Editing an antibody Fv against a NUDIX hydrolase

An arginine on a helix, with an aspartate one turn before it and a glutamate one turn after, was the most distinctive residue of this site on a NUDIX hydrolase from Rhodospirillales. A neighbouring helix and a loop completed the surface facing the binder, an antibody Fv. All structures and binding effects described here were computed, and only experiments could confirm them.

Target sequence: MLRPRPVEQSCVVPYRMTETGMEFALITSRNTGRWIVPKGTVEPNMTPAASAAKEALEEAGLLGETGTEPLGEYFYSKFGRVYRVEIYPLLVTRELDDWDEKRFRKREWVGAADALFRITETLVQDAIRLLAETDGHIASPPR

Starting Fv: VH: QVQLVQSGAEVKKPGESVKVSCKASGYTFTSAAIHWVRQAPGQGLEWMGWIITSNGNPQYNEKFKGRVTITADKSTSTAYMELSSLRSEDTAVYYCARGELTLKYWGQGTTVTVSS VL: DIQMTQSPSSLSASVGDRVTITCKASQNINSFLAWYQQKPGKAPKLLISSASRLRSGVPSRFSGSGSGTDFTLTISSLQPEDFATYFCQQFRTPPLTFGQGTKVEIK

Predicted starting complex, target first:
């Protein structure tokens, strides 16, 4: 049997709690400047959650607690290949002033409504809704 | 402490416009969206649209697009809804509400009566 | 647009009765559904978010359940202050849409 396997990717939805409510960190894509979440191909010998946390550090300068359970997944096609993206929560505990891709990407903290306005992927939007609804009390809440 | 206080009742004729204000207090105005919802006498609730107060971007229910304008003034912590080309079926109570996803805090409502 | 259909449109009940109101979405909304209570002349009041999360200060006799397209609000023992109109509302996809309402009246 041929087993058509998608390219495995993972992303995080980075969030924090503030006195005025929950905020989400978004970044711009390098090519088009669209607002997105940190995402990348799952590295060999790395869990999808750990790989997504690595992307958050490299693309957005964000560190924190990455959930172990995905909030959802979605598929897309590009260059004749199918990609599967798992979505993980990231409770941000540290925001770096300098990071690998700072020169190529903007980073901005926004409320849930603004994040939903900017993000176009429905399943990422659902993850944002879930986090905002539960105040982040899902896989790995802050201590 | 979150409070939304709306402008007073309006009586209008068909073809006129109405602008309802919604003054917010008790929270940071730019931290949440303001929604507008109306209710005709004896009828259900109808979402008209919202505005992201941090950047002023509105989104409208297509039913009202072309007739409704939603704005926000950060300096006064006030949102506005203007409905133009009024018809008798626009007679309703108009509410503003604060929320990102669900409507936790509601204004007292503004009755708009459109009589021919 | 996602249509929200409530059942029944009205009901009569006595104090102490168990009341069940249903809400159906025209397409999957996961658990992104809220319930509101409205008394005459007043703004709606949020009771339940995310299908089943009771808002702080709402009595525990109120509960919600469901996911996908079928949702239920239950009042386990109806009290005099519960005679009101109840609305469901989806918040997955704009435009935000409400059910037509269920009026709960004294028998």
């Amino acid at each position: 049997m041929l087993r058509p396997r998608p390219v495995e990717q993972s992303c995080v939805v980075p969030y924090r709690m503030t006195e005025t409510g929950m905020e989400f960190a978004l970044i711009t894509s390098r090519n088009t400047g669209r607002w997105i979440v940190p995402k990348g191909t799952v590295e060999p010998n790395m869990t999808p959650a750990a790989s997504a946390a690595k992307e958050a550090l490299e693309e957005a300068g964000l560190l924190g607690e990455t959930g172990t359970e995905p909030l959802g997944e979605y598929f897309y096609s590009k260059f004749g290949r199918v990609y599967r993206v798992e979505i993980y929560p990231l409770l941000v505990t540290r925001e770096l002033d300098d990071w690998d891709e700072k020169r190529f990407r903007k980073r901005e903290w926004v409320g849930a409504a603004d994040a939903l306005f900017r993000i176009t992927e429905t399943l990422v939007q659902d993850a944002i809704r879930l986090l905002a609804e539960t105040d982040g009390h899902i896989a790995s809440p802050p201590r | 402490q979150v409070q939304l206080v709306q402008s007073g009742a309006e009586v209008k004729k068909p073809g006129e416009s109405v602008k309802v204000s919604c003054k917010a207090s008790g929270y940071t105005f730019t931290s949440a969206a303001i929604h507008w919802v109306r209710q005709a006498p004896g009828q259900g609730l109808e979402w008209m649209g919202w505005i992201i107060t941090s950047n002023g971007n509105p989104q409208y229910n297509e039913k009202f697009k072309g007739r409704v304008t939603i704005t926000a003034d950060k300096s006064t912590s006030t949102a506005y809804m203007e409905l133009s080309s009024l018809r008798s079926e626009d007679t309703a109570v108009y509410y503003c509400a604060r929320g990102e996803l669900t409507l936790k805090y509601w204004g007292q409502g503004t009755t708009v009566t459109v009589s021919s | 647009d996602i249509q929200m259909t409530q059942s029944p449109s009205s009901l009569s009940a006595s104090v102490g009765d168990r009341v069940t109101i249903t809400c159906k979405a025209s397409q999957n909304i996961n658990s992104f559904l809220a319930w509101y209570q409205q008394k005459p002349g007043k703004a709606p009041k949020l009771l339940i978010s995310s299908a089943s999360r009771l808002r702080s200060g709402v009595p525990s006799r109120f509960s919600g359940s469901g996911s996908g397209t079928d949702f239920t609000l239950t009042i386990s023992s109806l009290q005099p202050e519960d005679f009101a109109t109840y609305f469901c509302q989806q918040f997955r996809t704009p435009p935000l849409t409400f059910g037509q309402g269920t009026k709960v009246e004294i028998k």

Residues were numbered sequentially along each chain, without an antibody numbering scheme. In the starting model, the light chain lay against target Asp126, Arg129 and Glu133, while the heavy chain covered target Ala112, Ala113, Asp114 and Phe117 and reached the loop residue Thr20. Each step was made on, and compared with, the parent sequence, meaning the best design up to that point.

In step 1, heavy-chain p.Ser31Phe + light-chain p.Arg92Gly was predicted to diminish binding greatly. Ser31 in CDR-H1 had rested against target Thr20. Arg92 in CDR-L3 had formed a salt bridge with target Asp126 and, through its backbone, a hydrogen bond to target Arg129. Glycine removed a positive charge from beside Arg129, but also gave up the salt bridge and could have loosened the loop. The variant could not be placed reliably on the target, and the effects of the two edits could not be separated.

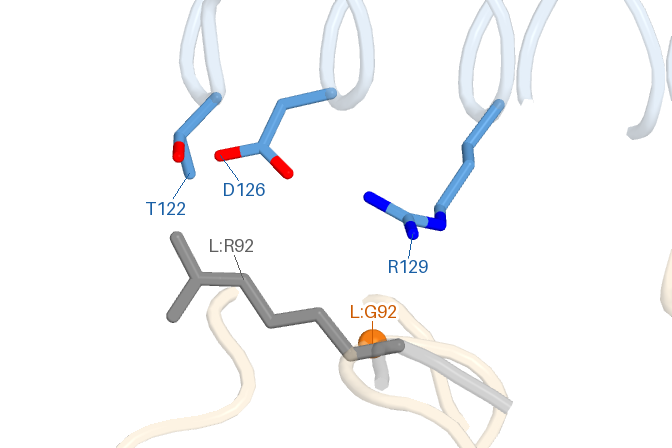
Light-chain p.Arg92Gly is shown with the old side chain in gray, the new residue in orange, and target Thr122, Asp126 and Arg129 in blue. In every panel, a dashed line is a polar contact in that particular model; the text goes by what most predictions agree on, which may be fewer bonds.

Step 2 introduced heavy-chain p.Leu103Ala + light-chain p.Ser50Asn, and the variant was predicted to bind more tightly. Position 103 in CDR-H3 had no persistent target contact before or after. In CDR-L2, Ser50 had only brushed target Glu133, whereas the longer asparagine also grazed Leu130 and Thr134. Elsewhere, light-chain Arg53 gained a salt bridge with target Asp135, heavy-chain Ser54 a hydrogen bond to target Asp114, and heavy-chain Arg98 a hydrogen bond to the target Thr20 backbone, while light-chain Ser49 lost its bond to Glu133. The benefit may therefore have come from a resettling of the interface, attributable to neither edit alone. Both entered the parent sequence.

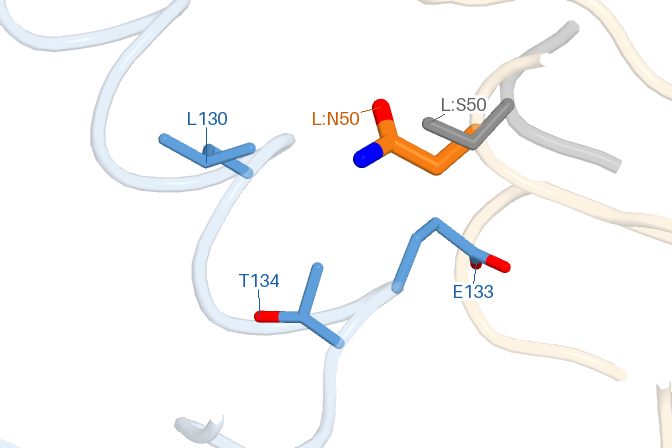
Light-chain p.Ser50Asn is shown beside target Leu130, Glu133 and Thr134.

With heavy-chain p.Leu101Phe + light-chain p.Phe32Tyr, the step 3 variant was predicted to bind far more weakly. Leu101 in CDR-H3 had packed against target Leu116, Arg129 and Glu133, and Phe32 in CDR-L1 against target Asp126, Arg129 and Leu130. Both thus touched the arginine, whose long side chain offers packing surface as well as charge. Enlarging them may have crowded it, although no dependable model of the complex emerged to show this.

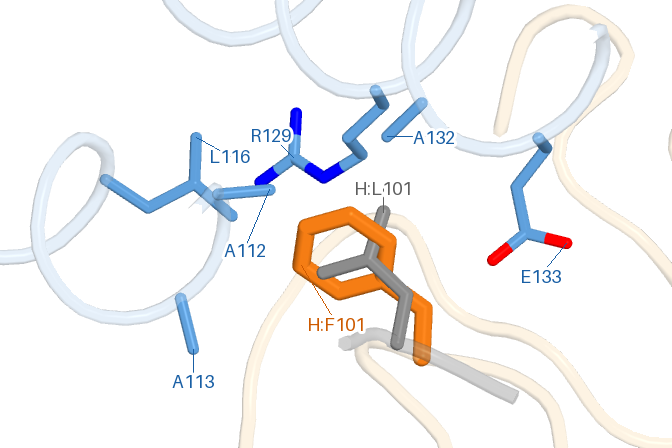
Heavy-chain p.Leu101Phe is shown among target residues including Leu116, Arg129 and Glu133.

Step 4, heavy-chain p.Leu101Tyr + light-chain p.Asn50Phe, was predicted to diminish binding sharply. Aromatic rings replaced the leucine that met both target helices and the asparagine that skimmed target Leu130, Glu133 and Thr134. Excess bulk near Glu133 was a plausible cause, but the binding orientation was uncertain and either edit could have been responsible.

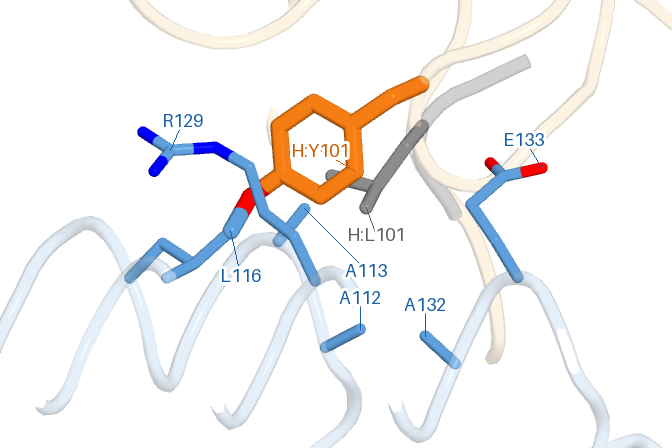
Heavy-chain p.Leu101Tyr is shown near target Ala112, Leu116, Arg129 and Glu133.

Light-chain p.Phe32Thr, in step 5, gave an Fv predicted to bind much more weakly. The short, branched threonine still met target Arg129 but no longer packed against Asp126 or Leu130. Heavy-chain Leu101 and Thr102 also lost their packing with target Glu133, and the contacts around target Phe117 rearranged. The broad face of the ring apparently covered more of the helix than threonine could.

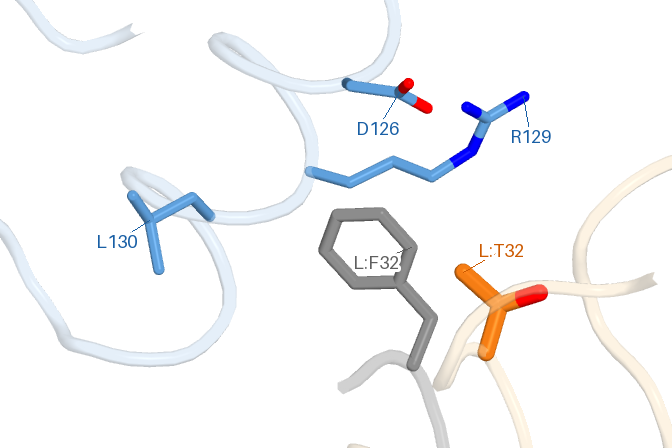
Light-chain p.Phe32Thr is shown against target Asp126, Arg129 and Leu130.

In step 6, heavy-chain p.Leu101Pro was predicted to leave binding about the same. Proline kept the packing with target Leu116 and Glu133 but lost that with Arg129, while light-chain Ser49 regained its hydrogen bond to Glu133. A compact nonpolar residue seemed sufficient at this point in CDR-H3. With no clear gain, the parent sequence retained leucine.

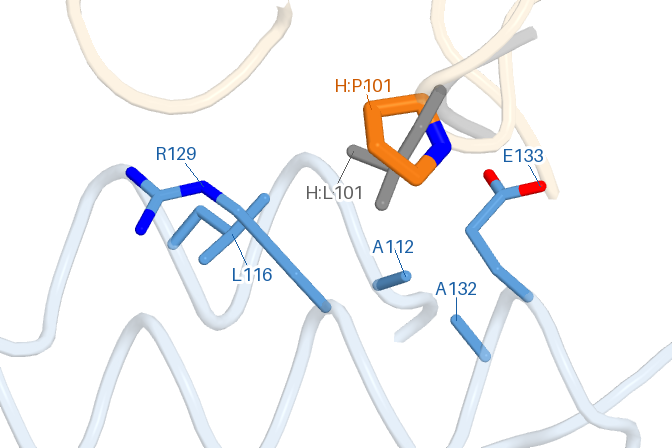
Heavy-chain p.Leu101Pro is shown with target Leu116, Arg129 and Glu133.

For step 7, light-chain p.Phe32Ser was predicted to diminish binding greatly. Serine made only glancing contact with target Arg129, giving up the ring's packing along the helix. A new salt bridge between light-chain Arg55 and target Asp135 did not compensate, which again suggested that the nonpolar surface at position 32 mattered.

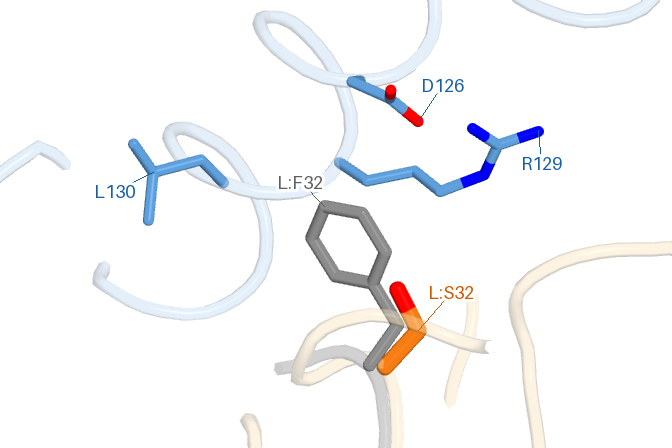
Light-chain p.Phe32Ser is shown beside target Asp126, Arg129 and Leu130.

Step 8 made light-chain p.Phe32Tyr on its own, and this variant was predicted to bind far more weakly. Tyrosine packed against target Asp126 and Arg129 and added a hydrogen bond to the Asp126 backbone, but lost the contact with Leu130. Accommodating the hydroxyl may have drawn the ring away from that nonpolar neighbour. This edit alone could thus have accounted for step 3, leaving the effect of heavy-chain Phe101 unresolved.

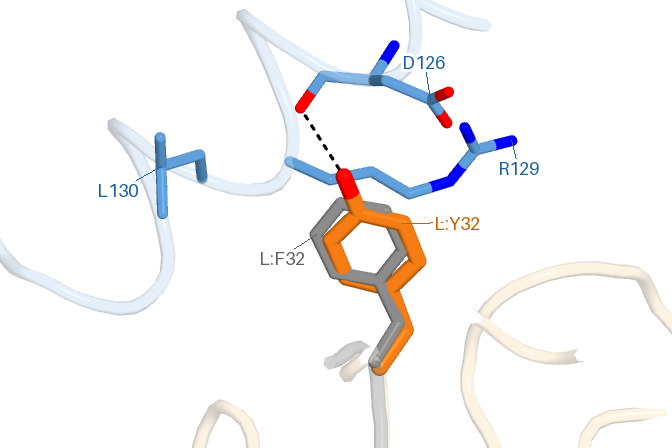
Light-chain p.Phe32Tyr is shown with target Asp126, Arg129 and Leu130.

Heavy-chain p.Asn55Pro, the edit of step 9, was predicted to make little difference to binding. Asn55 in CDR-H2 had hydrogen-bonded to target Asp114, which proline, lacking a donor, merely grazed. The hydrogen bonds from heavy-chain Ser54 and Arg98 also disappeared, as did packing between heavy-chain Glu100 and target Ala112. These contacts may have contributed little overall, since exposed polar groups can bond to water instead. The parent sequence kept asparagine.

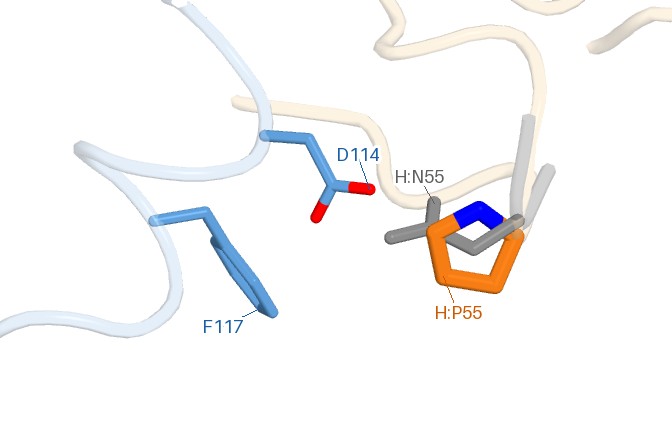
Heavy-chain p.Asn55Pro is shown near target Asp114 and Phe117.

In step 10, the Fv carrying light-chain p.Phe32Gln + light-chain p.Arg53Gly was predicted to bind much more weakly. Arg53 in CDR-L2 had bonded to the backbone of target Glu133, lain against Thr134 and paired with Asp135. Glycine had no side chain for these tasks, and glutamine put a flexible polar group in place of the Phe32 ring. Either loss could have mattered, and the modelling settled on no trustworthy arrangement.

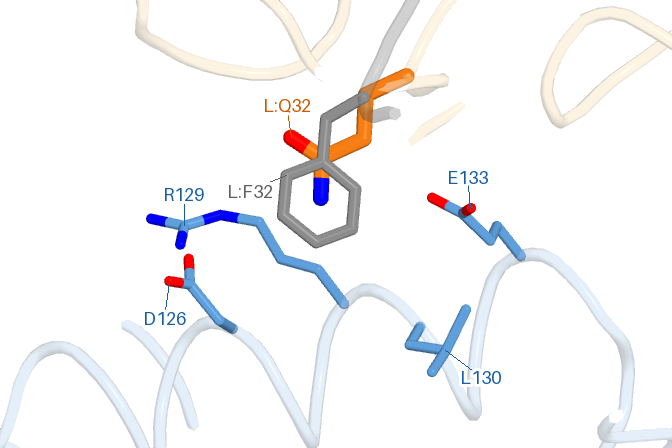
Light-chain p.Phe32Gln is shown with target Asp126, Arg129, Leu130 and Glu133.

Step 11 brought light-chain p.Phe32Trp, which was predicted to diminish binding by a wide margin. Tryptophan preserved packing with target Asp126, Arg129 and Leu130 and even added a hydrogen bond to Asp126, though light-chain Arg53 lost its salt bridge with target Asp135. The larger ring may have shifted the light chain, but the contacts did not fully explain so large a loss.

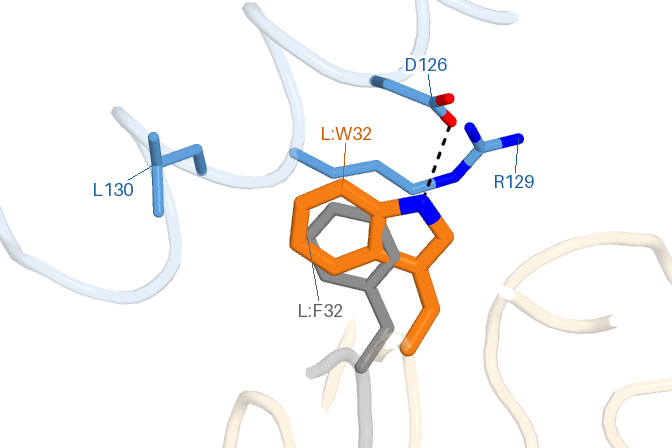
Light-chain p.Phe32Trp is shown against target Asp126, Arg129 and Leu130.

After light-chain p.Phe32Gly in step 12, the Fv was predicted to bind far more weakly. Nothing remained of the side chain that had spanned target Asp126, Arg129 and Leu130, and no reliable complex was obtained. Since smaller and larger replacements had both fared poorly, the position appeared to need phenylalanine's particular shape and nonpolar character.

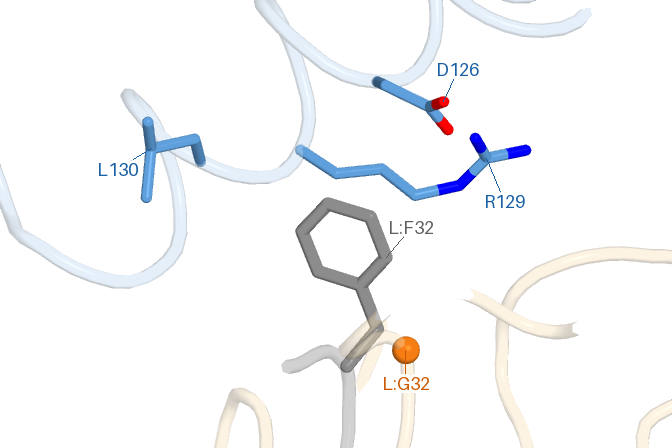
Light-chain p.Phe32Gly is shown beside target Asp126, Arg129 and Leu130.

In step 13, heavy-chain p.Ala32Lys was predicted to boost binding. Alanine at this CDR-H1 position had made no lasting target contact, whereas lysine reached the backbone of target Thr20 and formed a hydrogen bond. A long side chain ending in an amino group suits an exposed loop carbonyl, and this probably helped. Heavy-chain Ser31 also settled against Thr20, and light-chain Ser49 bonded to target Glu133. Although heavy-chain Ser54 and Arg98 lost their hydrogen bonds and heavy-chain Thr102 its packing, the balance was favorable and Lys32 joined the parent sequence.

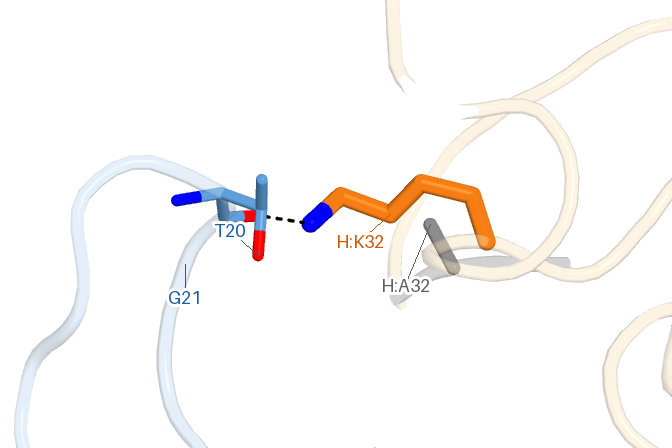
Heavy-chain p.Ala32Lys is shown next to target Thr20 and Gly21.

Step 14 combined heavy-chain p.Lys32Thr + heavy-chain p.Glu100His, and the result was predicted to bind more weakly. Threonine lost the bond to target Thr20. In CDR-H3, Glu100 had lightly touched target Ala112 and Ala113, whereas histidine packed against Gly21, Met22 and Ala112. Target Glu133 gained contacts with heavy-chain Thr102 but lost its bond to light-chain Ser49. The outcome was consistent with a useful role for Lys32, although histidine might have carried its own cost.

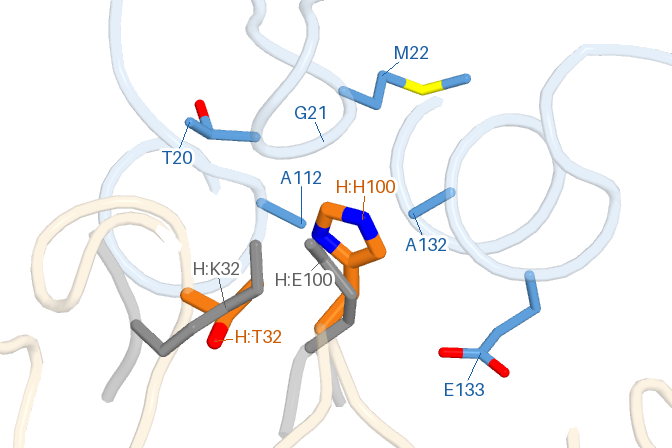
Heavy-chain p.Lys32Thr + heavy-chain p.Glu100His is shown with target residues including Thr20, Gly21, Met22 and Ala112.

Heavy-chain p.Trp50Val + heavy-chain p.Ile52Lys, in step 15, was predicted to diminish binding severely. In CDR-H2, Trp50 had rested on target Ala113, and Ile52 on Ala113, Asp114 and Phe117. Valine made no consistent contact, and lysine met only Asp114 and Phe117, forming no salt bridge despite the nearby acid. Heavy-chain Asn55 and Asn57 also lost their contacts with those residues. A charge may have been poorly suited to this partly nonpolar patch, but the paired edits left the cause open.

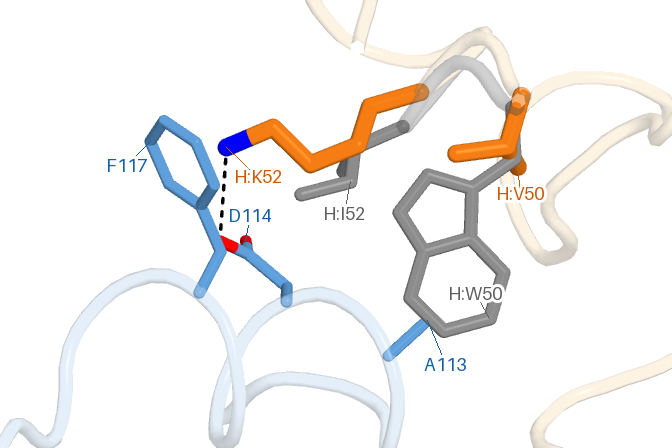
Heavy-chain p.Trp50Val + heavy-chain p.Ile52Lys is shown near target Ala113, Asp114 and Phe117.

With heavy-chain p.Trp50Leu in step 16, the Fv was predicted to bind more tightly. Leucine gave up tryptophan's contact with target Ala113, and heavy-chain Ile52 no longer packed against target Phe117. Heavy-chain Glu100, however, gained packing with Ala113 and a hydrogen bond to the target Ala112 backbone. Leucine may have let CDR-H3 settle against the start of this helix, where free backbone amides suit a carboxylate. Valine had brought no such gain alongside Lys52, so a smaller residue was no guarantee of benefit. Leu50 was carried forward.

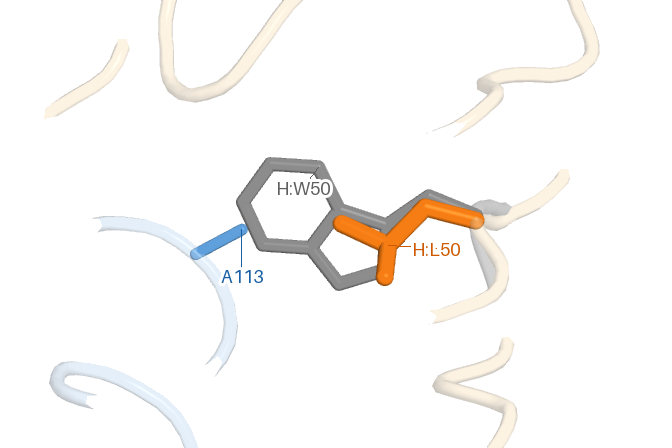
Heavy-chain p.Trp50Leu is shown beside target Ala113.

The best design overall was that of step 16, carrying heavy-chain p.Ala32Lys + p.Trp50Leu + p.Leu103Ala and light-chain p.Ser50Asn. It was predicted to bind far more tightly than the starting Fv, and its interface was modelled with confidence.

Final Fv: VH: QVQLVQSGAEVKKPGESVKVSCKASGYTFTSKAIHWVRQAPGQGLEWMGLIITSNGNPQYNEKFKGRVTITADKSTSTAYMELSSLRSEDTAVYYCARGELTAKYWGQGTTVTVSS VL: DIQMTQSPSSLSASVGDRVTITCKASQNINSFLAWYQQKPGKAPKLLISNASRLRSGVPSRFSGSGSGTDFTLTISSLQPEDFATYFCQQFRTPPLTFGQGTKVEIK

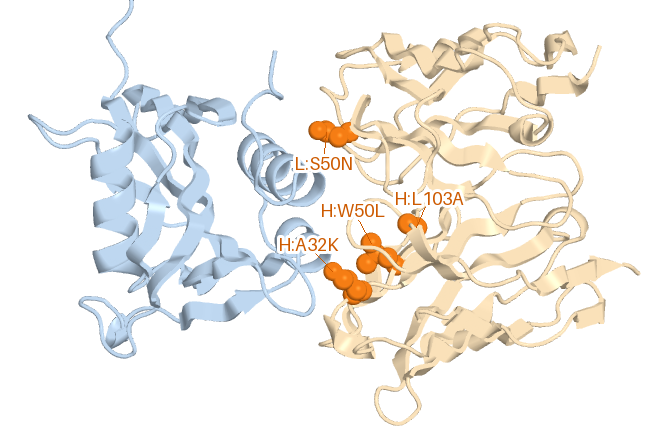
The whole final complex is shown with the target in pale blue, the binder in pale orange, and side chains that differ from the start as orange spheres.

Taken together, the predictions favored a binder with phenylalanine at light-chain position 32, lying across target Asp126, Arg129 and Leu130, and a compact nonpolar residue, leucine or proline, at heavy-chain position 101. Around this core, light-chain Asn30 and Arg92 engaged target Asp126, the backbones of light-chain Phe91 and Arg92 held target Arg129, and light-chain Ser49, Asn50 and Arg53 met target Glu133, with Arg53 also reaching Asp135. These surrounding residues were never tested singly. On the heavy chain, the predictions favored lysine at position 32 to reach the target Thr20 backbone and leucine over tryptophan at position 50, with Ile52 and Glu100 retained near target Ala113. The hydrogen bond from heavy-chain Asn55 appeared dispensable.

The predictions argued most clearly against replacing light-chain Phe32, even with another aromatic residue that added a hydrogen bond. On the weaker evidence of paired edits, they also discouraged glycine in place of light-chain Arg53 or Arg92, lysine at heavy-chain position 52, and aromatic bulk at heavy-chain positions 31 and 101 or light-chain position 50.